# Mutating a minibinder against CheX

The target was CheX, a bacterial chemotaxis protein from Alicyclobacillus, and the binder was a 64-residue miniprotein.

Target sequence: MEILSPMTELIDGIGNALGTVLPLPVSLGTPDVVDGAVYQPEMGVLVGVTGDFRGRIIIQASQSVFSSFGMNMYGMALEGDMLESFVGEIGNMIAGSTCTVISQKGLTLDITPPTVLVGHTKLSGFAHALKIPVDIDGVGELQVLLVLEEHLSQQ

Starting binder: MRLRILKANFAPVRPGETDLDLLMESDEGEVEVFMLRYRAEDRYVTVVFDGERFRVDLEEARRH

Predicted complex (target, then binder):
């Protein structure tokens, strides 16, 4: 694996962005390739990316994990519509921070408005995706799903 | 079975080519996000839900 690999740079950027946005220790687990479809049981946020990377970043976690982020960041027990809005904001913050980190590596990344996913949702339209487990100390686990352009299914 | 569009997010990625994320719900309450790409000349995109093909009008999707 070379230092200049686009995938490695993007994963490193996402890890740095998570550590910047979340006020808790963050540990990335081993990436795994998943095929065909992914099911999101509770909550997630999808952000499109363009530029030197093209595809989507999806962040998935339980409702309780997202609520714990709100408590740790703002001292608020979020639920319902407020939690949904917060999940969208988390997506914006992580994706925006990723853009900043990536620009420091000499690459360009732009993001789209987030799409918040609530309840059991199937995610499809790709042949392969990279799934990265992320441990948030004291809170729990989230998953980052990375779908790049070369792995989108043909229409 | 019937599908309805809950949300559509369009992102131009290069001249003549747009990424589209379609959030759709079946009349049985199943929800799926289709991560698609379409070209400027396309009027429709096709999705496969529960083994069945559906055509989605892109102008209709833009209203969501």
């Amino acid at each position: 694996m070379e230092i200049l690999s686009p995938m490695t740079e993007l994963i490193d950027g996402i890890g740095n962005a998570l550590g910047t946005v979340l006020p808790l220790p963050v540990s990335l687990g081993t990436p795994d390739v998943v095929d065909g479809a992914v099911y999101q049981p509770e909550m997630g946020v999808l952000v499109g990316v363009t530029g030197d990377f093209r595809g989507r970043i999806i962040i998935q976690a339980s409702q309780s994990v997202f609520s714990s982020f709100g408590m740790n960041m703002y001292g608020m027990a979020l639920e319902g519509d407020m939690l949904e809005s917060f999940v969208g904001e988390i997506g914006n913050m992580i994706a925006g921070s990723t853009c900043t980190v990536i620009s420091q590596k000499g690459l360009t990344l732009d993001i789209t408005p987030p799409t918040v996913l609530v309840g059991h949702t199937k995610l499809s339209g790709f042949a392969h995706a990279l799934k990265i487990p992320v441990d948030i100390d004291g809170v729990g686990e989230l998953q980052v799903l990375l779908v790049l352009e070369e792995h989108l299914s043909q229409q | 079975m019937r599908l309805r569009i809950l949300k559509a997010n369009f992102a131009p990625v290069r001249p003549g080519e747009t990424d589209l994320d379609l959030l759709m719900e079946s009349d049985e309450g199943e929800v799926e996000v289709f991560m698609l790409r379409y070209r400027a000349e396309d009027r429709y995109v096709t999705v496969v839900f529960d083994g069945e093909r559906f055509r989605v009008d892109l102008e209709e999707a833009r209203r969501h």

The site lay mostly on β-strands of CheX. The binder's third strand paired with the backbone of target Lys122 and Ser124, beside a hydrophobic surface that included Leu46, Leu117, Leu123 and Phe126. Its first two strands reached a more polar region around target Arg54, Arg56, Thr115 and Glu149.

All structures and binding changes here were computed, and none was measured in a laboratory. Each mutant was built on, and compared with, the best design so far, called the incumbent.

## V33L

With V33L, the complex was predicted to form more readily. Binder Val33, on the third strand, had packed against target Leu117 and Leu123 and made backbone hydrogen bonds with Lys122 and Ser124. Leucine kept all of these, and binder Leu23 also came to rest on target Leu117. The longer side chain may have filled this hydrophobic patch more closely. The mutant became the incumbent.

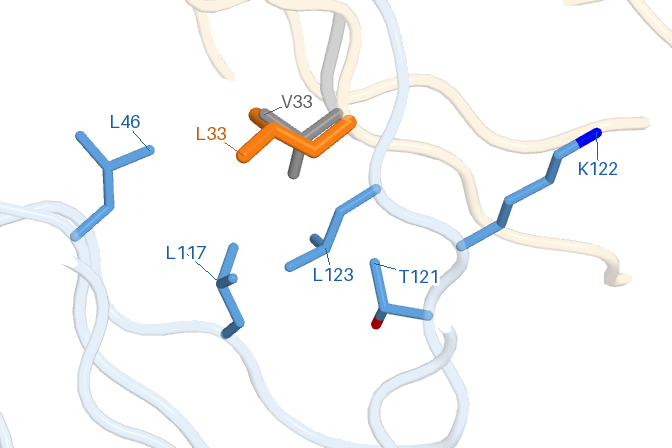
V33L, with the old side chain in gray, the new one in orange, and target residues including Leu117 and Leu123 in blue. Here and below, any dashes link polar atoms that lie close in one sampled model; only those that persist from model to model count as bonds in the text.

## M35Y

M35Y sharply reduced predicted binding. Binder Met35, farther along the same strand, had lain against target Arg56, Ile58, Leu123, Phe126 and Val147. The mutant could not be placed reliably on CheX, so its contacts were unknown. One possibility is that tyrosine's hydroxyl found no partner in these largely nonpolar surroundings.

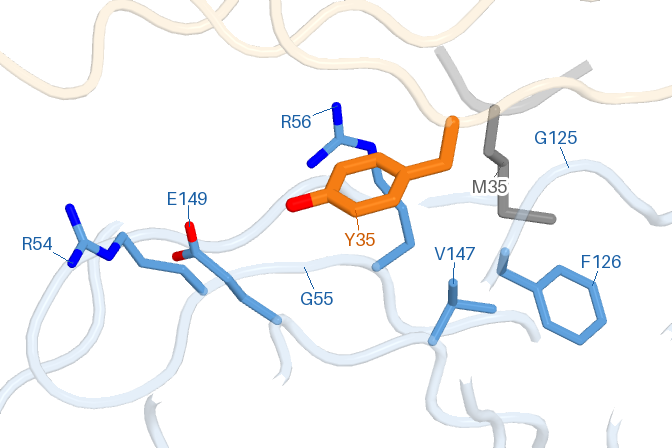
M35Y near target Arg56, Phe126 and Val147.

## V31I and L36F

Between the incumbent and the V31I/L36F mutant, the better predicted binder was the incumbent. On the third strand, binder Val31 had touched target Thr121 and paired with the Lys122 backbone, while binder Leu36 had touched target Gln155. Both replacements added hydrophobic bulk beside polar residues, but the modelled complex was uncertain and neither could be singled out.

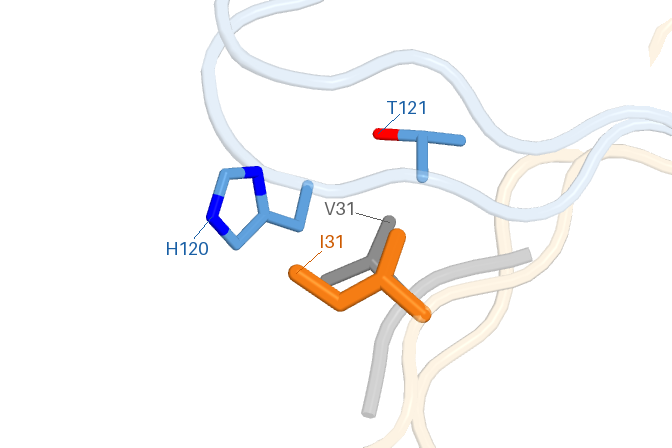
V31I beside target His120 and Thr121.

## V13Y

The complex was expected to form far less readily with V13Y. Binder Val13, on the first strand, had hydrogen-bonded to target Arg54 through its backbone. Tyrosine could in principle do the same, so that contact did not explain the loss, and the mutant gave no dependable structure of the complex.

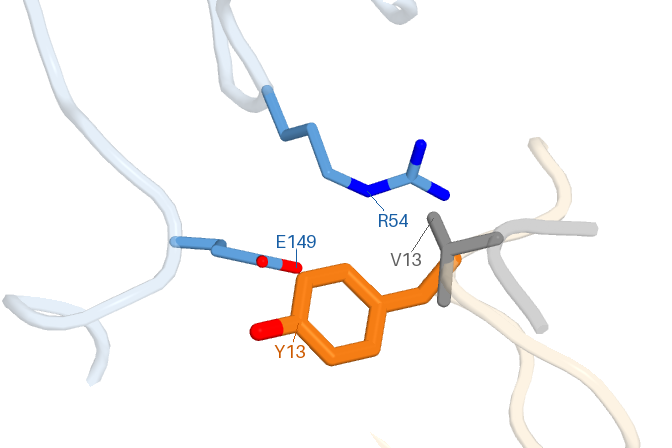
V13Y laid onto the incumbent's pose, near target Arg54 and Glu149.

## L23Y

The predicted effect of L23Y was a large drop in binding. Binder Leu23, on the second strand, had shared target Leu117 with binder Leu33. The mutant's position on CheX was unresolved, but a broad ring with a polar tip may have fitted poorly into this cluster of leucines.

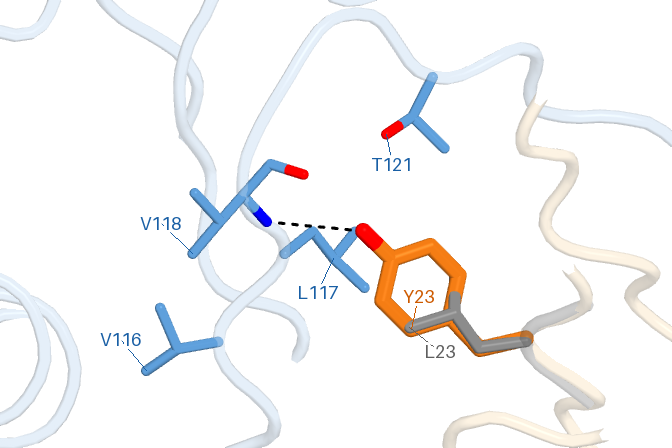
L23Y near target Val116, Leu117, Val118 and Thr121.

## L20F and L36I

Of the incumbent and the L20F/L36I mutant, the incumbent was predicted to bind far better. Binder Leu20, on the second strand, had only grazed target Arg56, and binder Leu36 had rested on target Gln155. No trustworthy binding geometry emerged. Such light contacts hardly accounted for the loss, which could have come from either mutation or both.

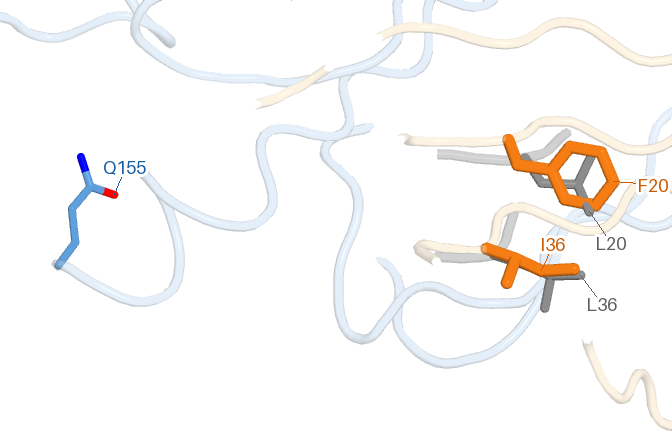
L20F and L36I, with target Gln155.

## A11Y

A11Y made the complex much less likely to form, according to the prediction. Binder Ala11, on the first strand, had just brushed target Thr112. A small residue at an interface can mark either room to grow or a tight clearance. The result suggested the latter, although the mutant's placement was too uncertain to show a clash.

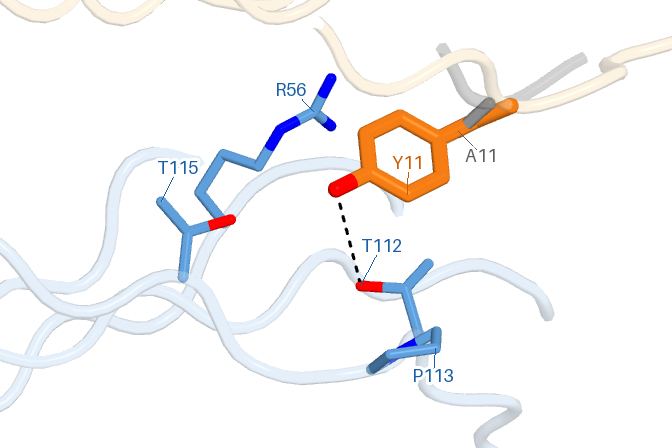
A11Y near target Arg56, Thr112, Pro113 and Thr115.

## E32I

E32I greatly weakened computed binding. Binder Glu32, on the third strand, had lain along target Lys122 and hydrogen-bonded to Ser124. Isoleucine generally suits β-strands, but its side chain can neither accept that bond nor complement lysine's charge. Losing this polar match was a plausible cause, though no reliable model of the complex confirmed it.

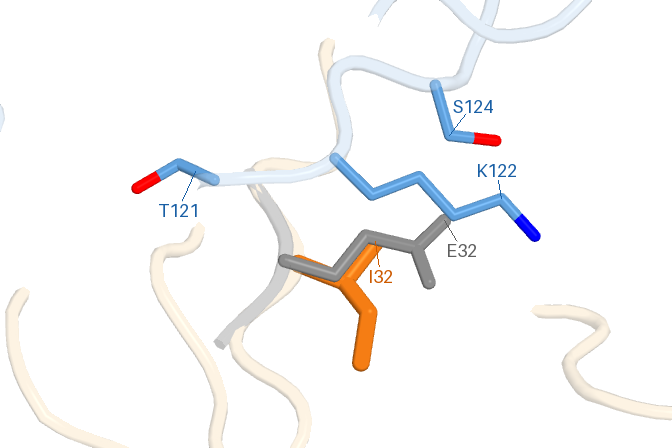
E32I beside target Thr121, Lys122 and Ser124.

## L36F

Compared with L36F alone, the incumbent was the better predicted binder. A rigid ring replaced the binder leucine that had touched target Gln155, and the mutant found no well-defined position. The structural cause was unclear, but L36F could by itself have accounted for the earlier V31I/L36F loss, leaving the effect of V31I unknown.

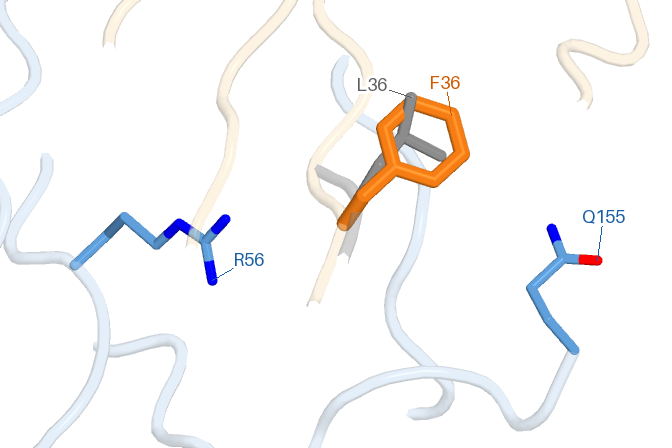
L36F near target Arg56 and Gln155.

## N9Q and M35F

With N9Q and M35F together, the complex was predicted to form far more readily. On the binder's first strand, Asn9 had hydrogen-bonded to target Thr115, whereas the longer Gln9 packed against Thr112. Binder Phe35 kept methionine's contacts with target Arg56, Phe126 and Val147 and its backbone bond to Ser124, while exchanging Ile58 and Leu123 for Gly125. Phenylalanine offers a flat nonpolar face without tyrosine's hydroxyl, which may explain the contrast with M35Y.

The charges also rearranged. Binder Asp19 gained a salt bridge to target Arg54, and binder Arg14 no longer sat near that like charge. Some packing by binder Asp19 and Arg37 was lost. Neither mutation was tested alone, so the credit belonged to the pair, and both were carried forward.

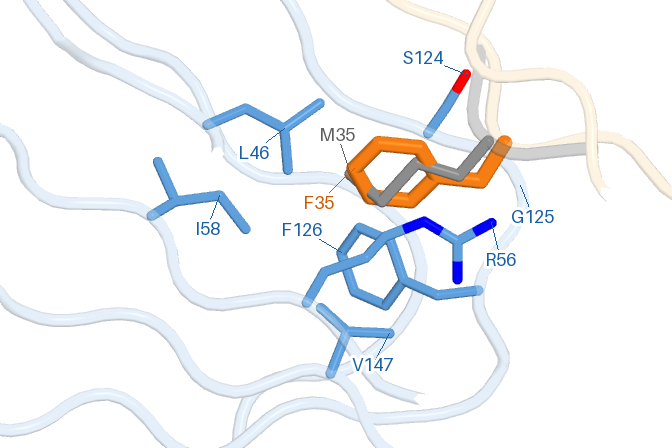
M35F among target residues including Arg56, Gly125, Phe126 and Val147.

## L33V

Reverting with L33V did essentially nothing to predicted binding. Binder Val33 made the same contacts as leucine, including those with target Leu117 and Leu123. Elsewhere, binder Lys7 bonded to the target Pro114 backbone and binder Phe35 reached target Leu46. Leucine's earlier advantage thus seemed to depend on the rest of the binder. The incumbent kept Leu33.

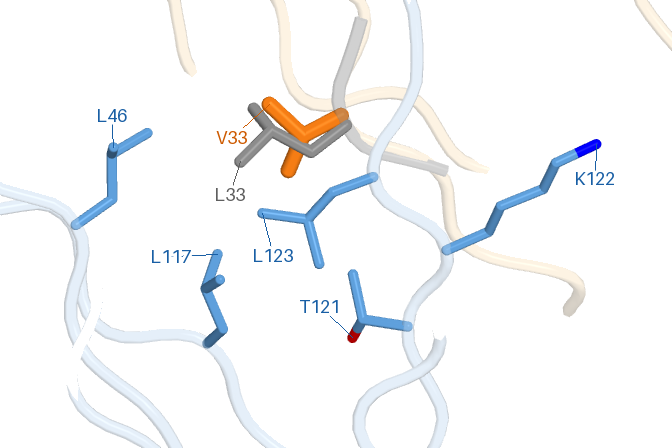
L33V near target Leu46, Leu117 and Leu123.

## R14A

Set against R14A, the incumbent was expected to bind better. Binder Arg14, on the first strand, had formed a salt bridge with target Glu149, while alanine made no lasting contact. Binder Gln9 gained a contact with target Pro113, but binder Arg37 came close to the like charge of target Arg54. The missing salt bridge was the simplest explanation.

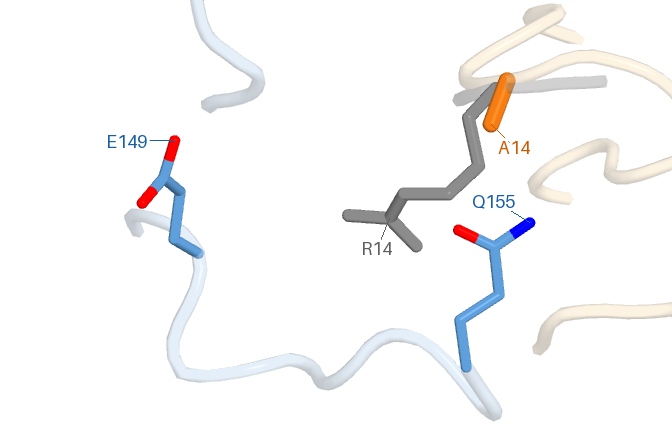
R14A near target Glu149 and Gln155.

## V31K

The complex was predicted to form more readily with V31K. Like valine, binder Lys31 packed on target Thr121 and paired with the Lys122 backbone, but it added a hydrogen bond to the backbone of target Val118. Binder Gln9 also picked up target Pro113. Lysine probably suited this spot because its hydrocarbon stem preserved the packing while its amino group reached a carbonyl. This mutant became the incumbent.

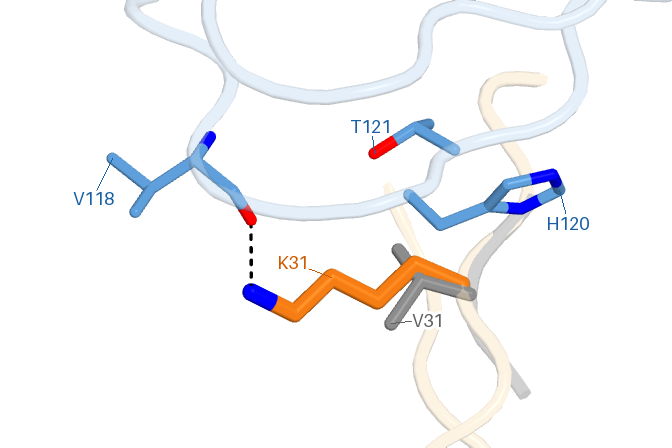
V31K beside target Val118, His120 and Thr121.

## Q9H

Q9H caused a large fall in predicted binding. Binder Gln9 had packed on target Thr112 and Pro113, and histidine retained only Thr112. Binder Asp21 lost its salt bridge to target Arg54 and its contact with Leu46, and binder Asp19 stopped packing on Arg54. New contacts from binder Pro12 and Phe35 did not compensate. The stiffer ring may have shifted the binder enough to disturb its acidic residues.

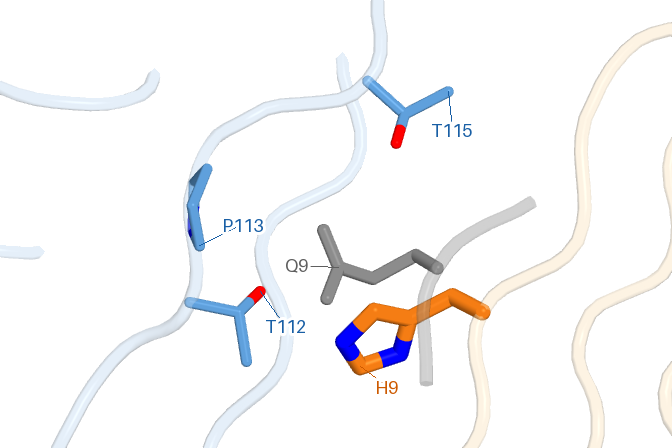
Q9H near target Thr112, Pro113 and Thr115.

## M1E and F35E

Of the incumbent and the M1E/F35E mutant, the incumbent was by far the better predicted binder. Binder Met1, in a loop, had made no lasting target contact, whereas binder Phe35 had covered target Arg56, Gly125 and Phe126. The mutant could not be positioned with confidence. Placing a carboxylate on that largely nonpolar surface was the likelier cause, even with Arg56 nearby, but the mutations were not separated.

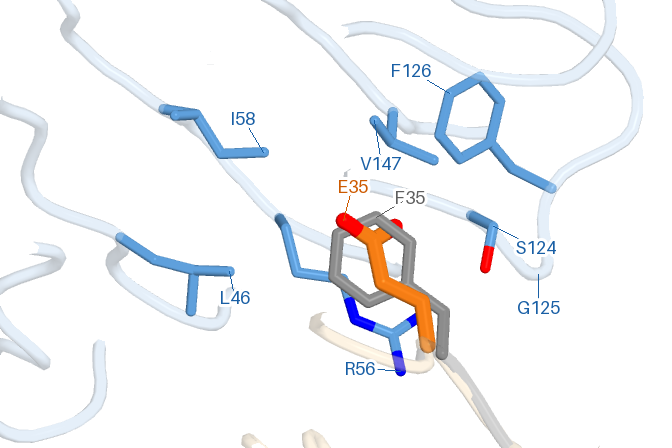
F35E among target residues including Leu46, Arg56, Ile58 and Phe126.

## L33K

With L33K, the complex was expected to form much less readily. Binder Leu33 had nestled against target Leu117 and Leu123, and the lysine mutant yielded no convincing arrangement. Unlike position 31, this spot probably forced lysine's charge against hydrophobic side chains, where both leucine and valine had fitted.

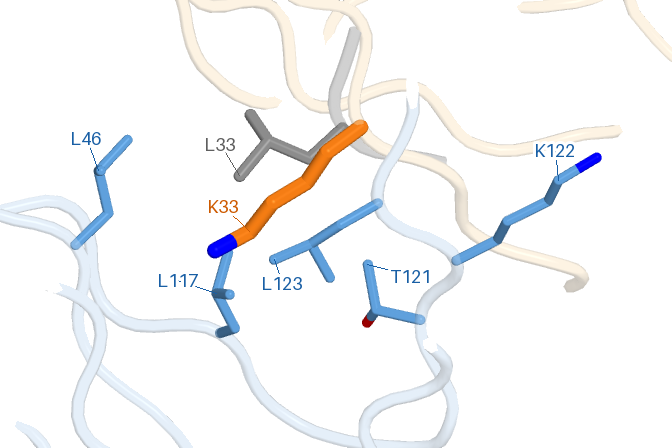
L33K laid onto the incumbent's pose, near target Leu117 and Leu123.

## F35I

F35I reduced predicted binding. Binder Ile35 kept the contacts with target Arg56 and Phe126 and the backbone bond to Ser124, but missed Gly125. Binder Asp21 lost its salt bridge to target Arg54, and binder Lys7 traded packing on target Thr115 for a bond to the Pro114 backbone. Hydrophobicity alone seemed insufficient, perhaps because a branched chain covered less of this surface than a flat ring.

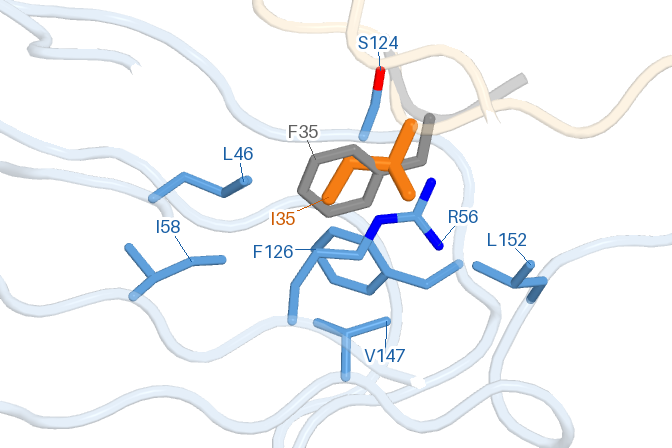
F35I near target Leu46, Arg56, Ile58 and Phe126.

## The resulting design

The best design carried N9Q, V31K, V33L and M35F. It was predicted to bind far better than the starting binder, with a confidently modelled interface.

Best binder: MRLRILKAQFAPVRPGETDLDLLMESDEGEKELFFLRYRAEDRYVTVVFDGERFRVDLEEARRH

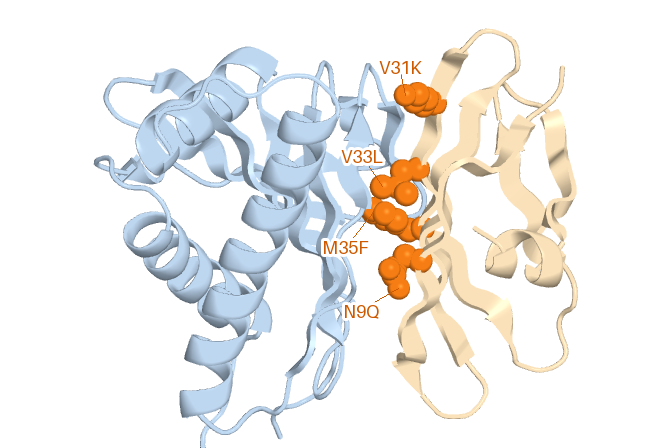
The whole complex, with CheX in pale blue, the binder in pale orange and the mutated side chains as orange spheres.

## What the predictions favored against CheX

The predictions favored a binder strand paired with target Lys122 and Ser124, with side chains matched to each neighborhood along it. Lysine suited position 31, where it reached the target Val118 backbone, and glutamate suited position 32, beside target Lys122 and Ser124. Position 33 called for leucine or valine against target Leu117 and Leu123, supported by binder Leu23. Phenylalanine, introduced together with Gln9, was preferred at position 35 over target Arg56, Gly125 and Phe126.

Around that core, the preferred design placed Gln9 against target Thr112 and Pro113. It met target Arg54 and Arg56 with Asp19 and Asp21, and target Glu149 with Arg14 and Arg37, although of these charges only Arg14 was tested by mutation.

The predictions disfavored lysine at binder position 33, tyrosine, isoleucine and probably glutamate at 35, and removal of the polar groups at 14 and 32. They also disfavored new rings at 9, 11, 13, 23 and 36, so a light contact was no sign of room for a larger side chain.